# Shaping a minibinder against pyrethroid hydrolase

The target is pyrethroid hydrolase, an enzyme that cleaves pyrethroid insecticides. The site combines an exposed strand with neighbouring helices and loops.

Target sequence: MNTFLFVHGAFQGGWCWDQITPALQQKGHKVVAIDLPGSGEDVTPPQDVSLKSYVKKVVSTIEKIDQPVILVGHSMSGMVISQAAEEIPEKIKKLVYVCAFVPENGQAVSDIASGGPKATLNEKDQSLTLIKEFIADDMLNESSEEDLRLFKRNIRPQPVQPFEDKVSLTNIRFGHVPSVYIETTKDRSIPIDLQRQMYATRSFERIYTLDADHFPFYSRKKEFVECLVDIAQPQ

Starting binder: RRVLWSLLHIYYTEDGDDSVDVVAVRDDDEITISVDGVPVASLPADASIQSAYAAAEAVAEARGFYAKDVESTFVFGPIDR

The two are predicted to dock like this:
Amino acid sequence: MNTFLFVHGAFQGGWCWDQITPALQQKGHKVVAIDLPGSGEDVTPPQDVSLKSYVKKVVSTIEKIDQPVILVGHSMSGMVISQAAEEIPEKIKKLVYVCAFVPENGQAVSDIASGGPKATLNEKDQSLTLIKEFIADDMLNESSEEDLRLFKRNIRPQPVQPFEDKVSLTNIRFGHVPSVYIETTKDRSIPIDLQRQMYATRSFERIYTLDADHFPFYSRKKEFVECLVDIAQPQ
Amino acid sequence: RRVLWSLLHIYYTEDGDDSVDVVAVRDDDEITISVDGVPVASLPADASIQSAYAAAEAVAEARGFYAKDVESTFVFGPIDR
């Protein structure tokens, strides 16, 4: 039995993991899915959100769990889980990057990203709102219409500041945490070439390949769960 | 060079009779501010998105265009227009 802690990507919330949670629980695993500040049901105003506040939420959640977790970060939250591993490496059994950013020390998302969905900037609260007409093509290009409709109903504006905040990482802490990468070959938000460029910068125990869009937990649910079950095996 | 992000604004004259596109483009070297495709200013590459927004507004206002109720389009990468 392992505890999975799921950290959603930009525009999302803990709800994005709902479809795969029962399958992991049926395999005897505990599942925790958080809402980052300003996301899901969290009420933090977008202008008060930062990478530090994201990391604080993750670390405080891990501290309440009585055993080391498998920490799963989607997309933007590759930054979040990397920084959490720097802060509390001894409570993290393994990092799982799901088509996620893999930063080097001192990088922000805005230093790495070179593809992504179209959004409007809300200057007053410093947030981005996805332009709904482009979501299917930019993000959910292999997902069902039903999943697309669910996604559109549940997304919220994304605070800008976490995209500009830099990680501070060391080899002796972050670098010692075992890591795996789940890559997505049809991803239009973080192109496969960028994913491969990023994960080549450090040593991963395993690379899993899914023929999926940016949301493998929708477009390839069964295969995604199989990756997580395999990741949870001893060794 | 490699474009990391783009920010497009559409600004109008006070009467709404005319408009201009102001685009901030961040590459590895700098943020370039262009008016209807013509570069007019730059910022350091590490300037914030908020600073790019403020610079675009200043450029538009200097030309008689106003940011009242303007929505911006942001993308990581180039804007396909």

The binder has 81 residues, so every residue numbered above 100 belongs to the target, including the site's acidic Asp111, Glu123 and Glu164. All structures and binding effects here are computed predictions, not experimental measurements. Each step changes the template, the best design so far, and is compared with it.

## Step 1

What follows from changing binder phenylalanine 74 to methionine and glycine 77 to glutamate?

Result: A large predicted loss. In the template, Phe74 pairs its backbone with target Ala119 and rests against Leu128, while Gly77 skims Ser114 and Gly115. The variant cannot be placed reliably, so its contacts are unknown.

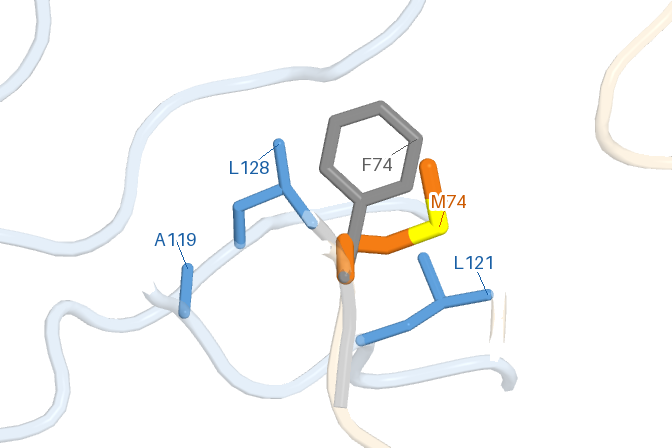
Phenylalanine 74 to methionine, overlaid on the template's pose, with the old side chain gray, the new orange, and target Ala119, Leu121 and Leu128 blue. In every panel, a dashed line is a polar contact in that particular model; a bond that most other predictions lack is treated as absent in the text.

## Step 2

How does the binder fare with tyrosine 53 to isoleucine and glycine 77 to threonine?

Result: It ranks far worse. Tyr53, on the binder's helix, lies against target Leu121 and Glu123, but the variant has no dependable pose. Both steps so far replace Gly77, whose loop may need glycine's flexibility.

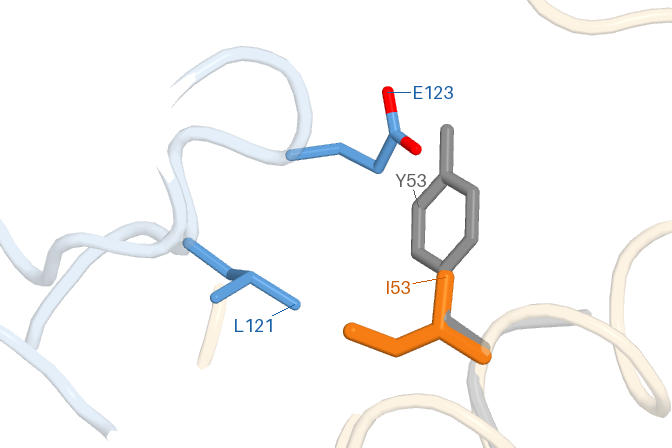
Tyrosine 53 to isoleucine, overlaid on the template's pose, near target Leu121 and Glu123.

## Step 3

What do leucine 4 to phenylalanine and tyrosine 53 to alanine do?

Result: Predicted affinity increases, and this becomes the template. On the first strand, Phe4 lies against target Asp111, which leucine only grazed. Ala53 keeps Glu123 but gives up Leu121. Binder Arg2 and His9 gain hydrogen bonds to the Ile112 backbone and Glu123, respectively, although Glu57 now sits near the like-charged Glu123. Either change could be responsible.

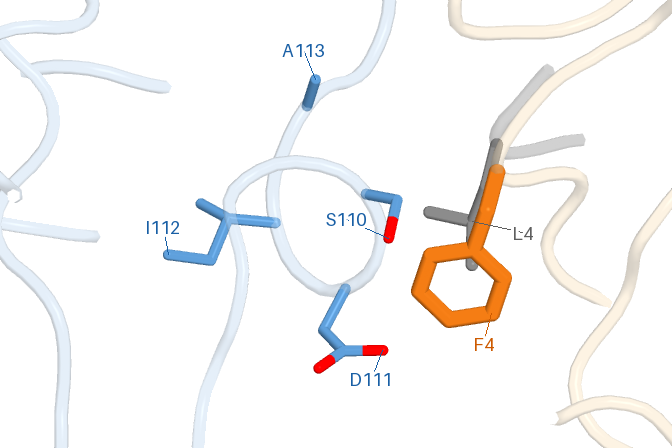
Leucine 4 to phenylalanine beside target Ser110 through Ala113.

## Step 4

What happens with isoleucine 49 to tryptophan and phenylalanine 74 to valine?

Result: The pair is expected to hurt greatly. Helix residue Ile49 fits against target Val160 and Glu164, whereas the variant's placement is uncertain. Tryptophan may crowd that spot, or valine may fall short of Leu128.

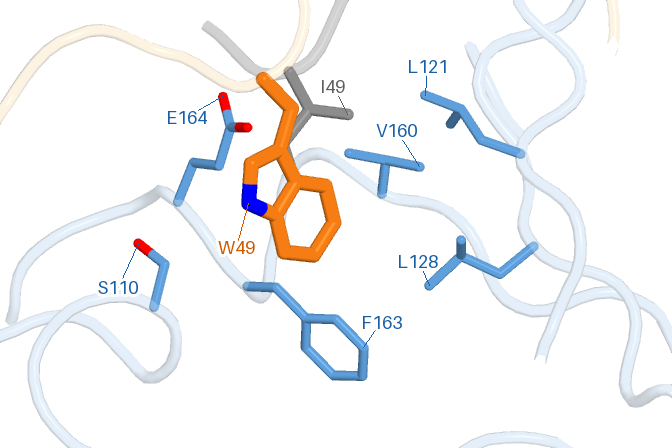
Isoleucine 49 to tryptophan near target Val160, Phe163 and Glu164.

## Step 5

Do arginine 2 to isoleucine and glutamine 50 to arginine shift the ranking?

Result: It stays about the same, and neither is kept. Ile2 loses arginine's hydrogen bonds to the target backbone at Ile112 and Ala113, perhaps offset by Phe4 reaching Ile112. On the helix, Arg50 touches Gln126 as glutamine did.

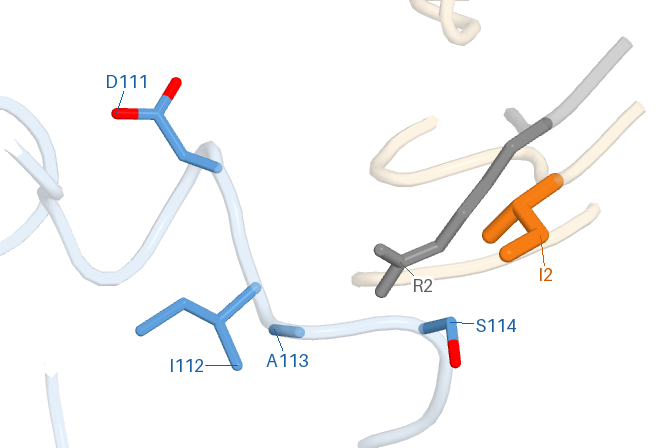
Arginine 2 to isoleucine beside target Asp111 through Ser114.

## Step 6

What is expected of phenylalanine 74 to isoleucine with valine 75 to glutamate?

Result: Predicted affinity decreases sharply. Ile74 keeps the backbone bond to target Ala119 but loses Leu128, and binder Phe76 leaves Val109. Glu75 meets Lys118, yet the lost hydrophobic packing probably matters more.

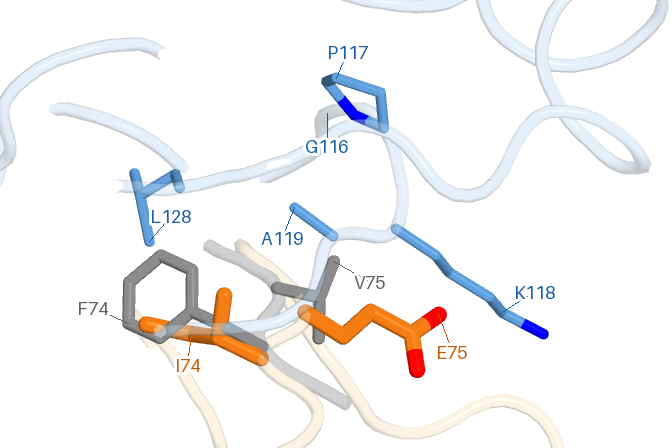
Phenylalanine 74 to isoleucine and valine 75 to glutamate, with target Lys118, Ala119 and Leu128.

## Step 7

How do alanine 53 to tyrosine and serine 72 to valine perform?

Result: The variant ranks far worse. Tyr53 regains target Leu121, while binder His9 loses its bond to Glu123. Strand residue Val72 replaces serine's hydrogen bond to Leu121 with backbone pairing and packing. These contacts do not readily explain so large a drop.

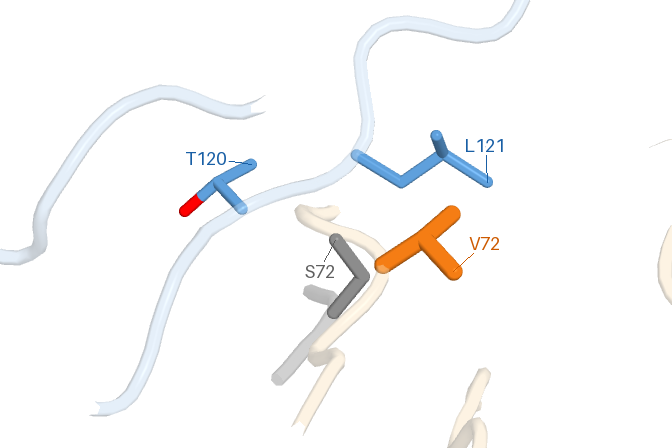
Serine 72 to valine beside target Thr120 and Leu121.

## Step 8

What comes of aspartate 18 to glutamate and glutamate 57 to arginine?

Result: A predicted gain, and both enter the template. Helix position 57 trades a like-charge encounter with target Glu123 for a salt bridge. That is the likelier cause, since loop position 18 makes no lasting target contact, though neither change is tested alone.

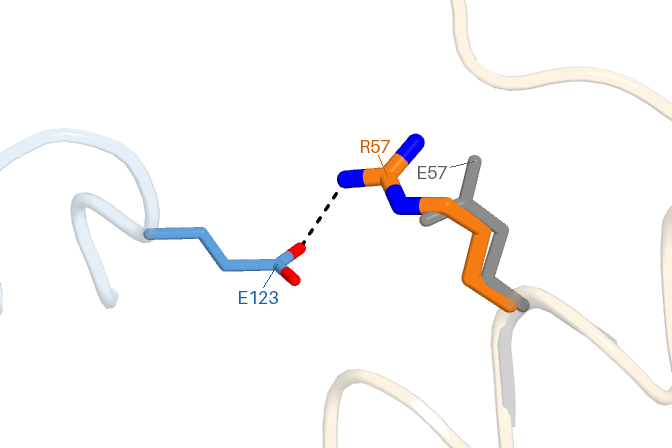
Glutamate 57 to arginine beside target Glu123.

## Step 9

Where do glutamine 50 to asparagine and phenylalanine 74 to isoleucine leave the design?

Result: It ranks worse. The shorter Asn50 only brushes target Gln126. Ile74 again loses Leu128, with Phe76 leaving Val109, which suggests that the ring at 74 helps seat the whole strand.

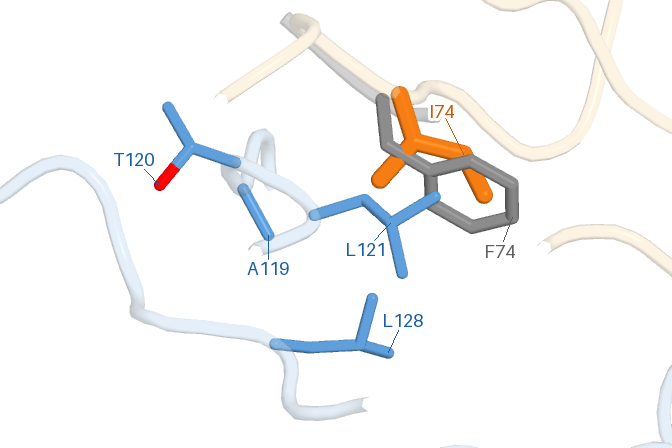
Phenylalanine 74 to isoleucine near target Ala119 and Leu128.

## Step 10

What is the effect of phenylalanine 4 to tyrosine and alanine 47 to aspartate?

Result: Predicted affinity is essentially unchanged, so the template stands. Either ring rests on target Asp111, and loop position 47 scarcely reaches Glu164 in either form.

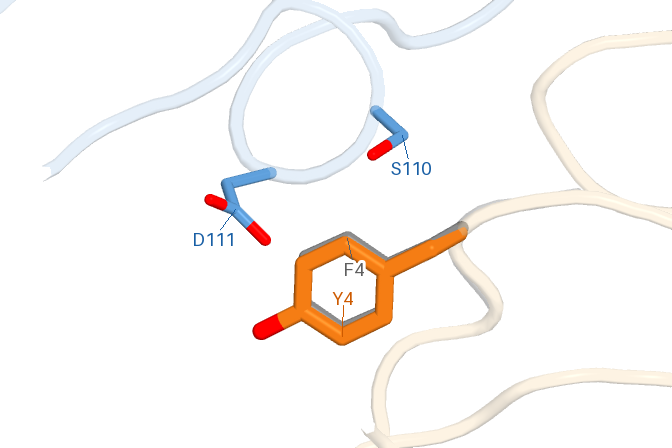
Phenylalanine 4 to tyrosine beside target Ser110 and Asp111.

## Step 11

What about isoleucine 49 to asparagine with glutamate 71 to threonine?

Result: The predicted loss is large. No trustworthy pose emerges. Loop residue Glu71 has no steady target partner, so the likelier cause is placing a polar side chain where Ile49 covers Val160.

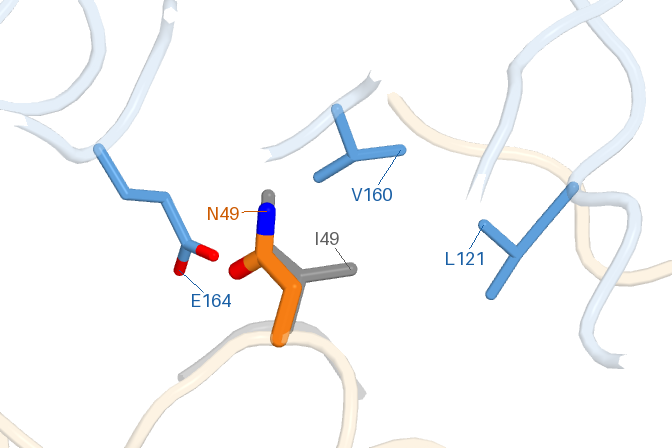
Isoleucine 49 to asparagine, overlaid on the template's pose, near target Val160 and Glu164.

## Step 12

How does the design respond to leucine 7 to tyrosine and alanine 53 to isoleucine?

Result: Predicted affinity decreases steeply. Strand position 7 exchanges packing on target Leu121 for a hydrogen bond to Glu123, while Ile53 touches both. The polar bond may be poor compensation for leucine's fit, or isoleucine may be too bulky.

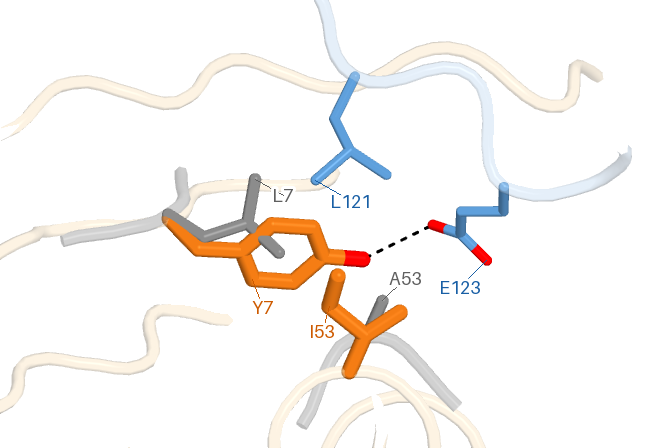
Alanine 53 to isoleucine and leucine 7 to tyrosine, with target Leu121 and Glu123.

## Step 13

What do alanine 54 to tyrosine and phenylalanine 74 to methionine bring?

Result: A large predicted loss. Met74 retains target Ala119 and Leu128, but binder Ser72 rearranges its hydrogen bonds and Phe76 loses Val109. Helix position 54 hardly touches Glu123 either way. Simply reaching Leu128 may not be enough.

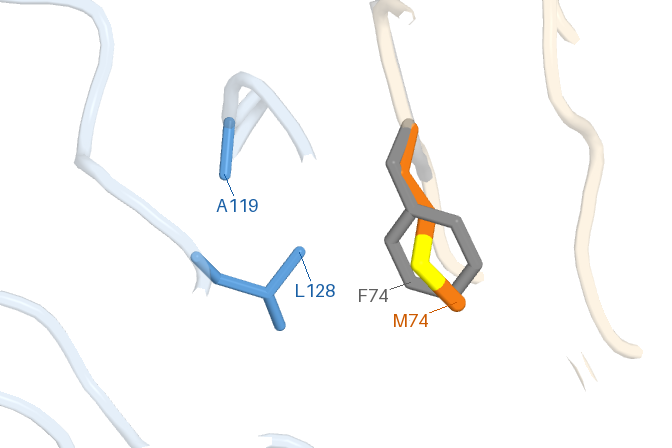
Phenylalanine 74 to methionine with target Ala119 and Leu128.

## Step 14

How do arginine 2 to glutamine and alanine 53 to lysine compare with the template?

Result: Together they are expected to hurt. Gln2 bonds to target Ser114 instead of the Ile112 and Ala113 backbone. Lys53 touches Glu123 without forming a salt bridge, so it may add bulk with little reward.

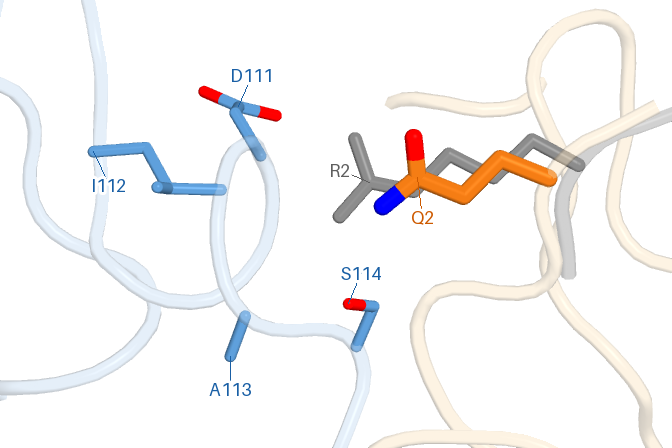
Arginine 2 to glutamine beside target Asp111 through Ser114.

## Step 15

What follows from isoleucine 49 to serine and serine 72 to valine?

Result: This design ranks far worse. Its position on the target is unresolved. Ser49 is probably too small and polar to cover target Val160, and Val72 may disturb the hydrogen bonding to Thr120 and Leu121.

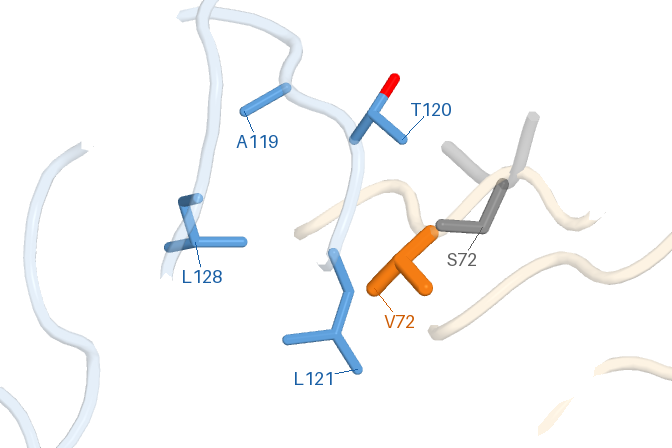
Serine 72 to valine, overlaid on the template's pose, near target Thr120 and Leu121.

## Step 16

What happens with glutamine 50 to leucine and alanine 53 to threonine?

Result: The ranking holds about level, and the template stays. Leu50 keeps the contact with target Gln126. Compact Thr53 touches Leu121 as well as Glu123, with no evident benefit.

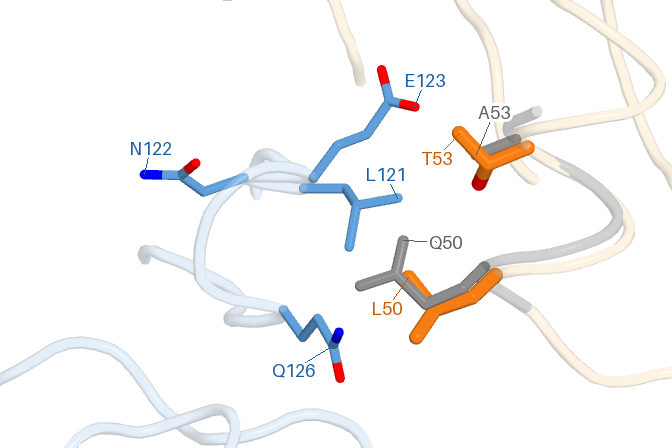
Glutamine 50 to leucine and alanine 53 to threonine, with target Leu121, Glu123 and Gln126.

## Step 17

How do alanine 54 to tyrosine and phenylalanine 74 to leucine fare?

Result: Predicted affinity decreases. Leu74 keeps target Ala119 and Leu128, and Tyr54 remains peripheral, but binder Ile49 loses Val160 and Arg26 loses its bond to Ser110. Step 13 also carries Tyr54, so leucine appears better tolerated than methionine at 74.

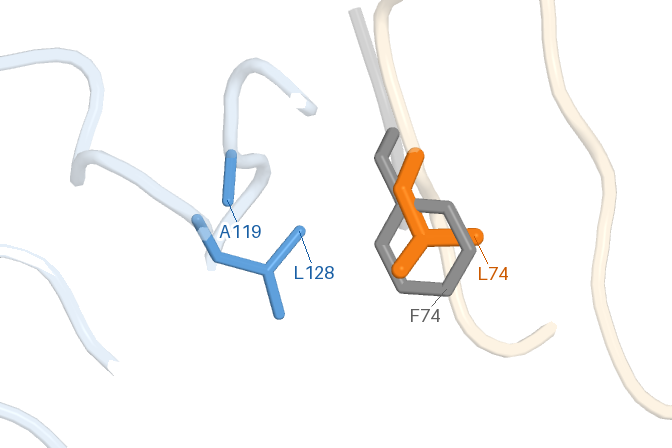
Phenylalanine 74 to leucine with target Ala119 and Leu128.

## Step 18

What is the effect of glutamine 50 to methionine and valine 70 to glycine?

Result: The pair is expected to help, and both are kept. Met50 extends glutamine's Gln126 contact to target Leu121 and Glu123, plausibly because its flexible, nonpolar chain follows the surface. Gly70 just grazes Thr120, where valine had no stable contact, and its flexibility may also contribute.

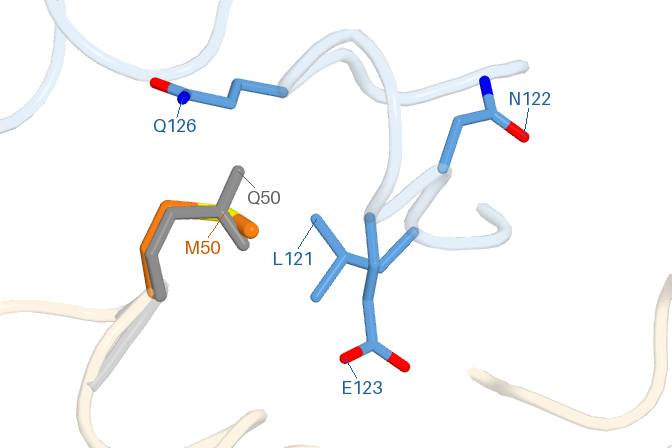
Glutamine 50 to methionine near target Leu121, Glu123 and Gln126.

## What the target wants

The best design comes from step 18 and ranks far better than the start, with a confidently predicted interface. It carries Phe4, Glu18, Met50, Ala53, Arg57 and Gly70.

Final binder: RRVFWSLLHIYYTEDGDESVDVVAVRDDDEITISVDGVPVASLPADASIMSAAAAARAVAEARGFYAKDGESTFVFGPIDR

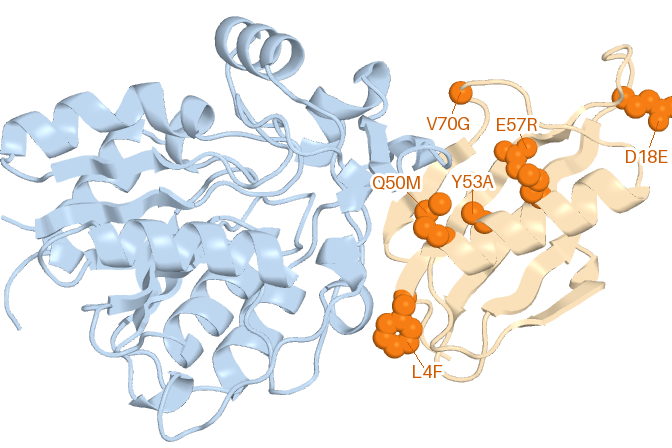
The whole final complex, with the target pale blue, the binder pale orange, and side chains that differ from the start as orange spheres.

The predictions favor a binder strand that hydrogen-bonds along the target through Ser72, Phe74 and Phe76, with the first ring on Leu128 and the second on Val109 and Phe163. They also favor medium-sized hydrophobic side chains: Ile49 against Val160, and Leu7 and Met50 against Leu121. Arg26 and Arg57 complement the acidic Asp111 and Glu123, with an aromatic residue at 4 and a small one at 53 alongside.

Because changes come in pairs, individual preferences remain inferences. On that footing, the predictions argue against replacing Phe74, Ser72 or Gly77, placing polar or very large residues at 49, adding much bulk at 7 or 53, and setting a negative charge beside target Glu123.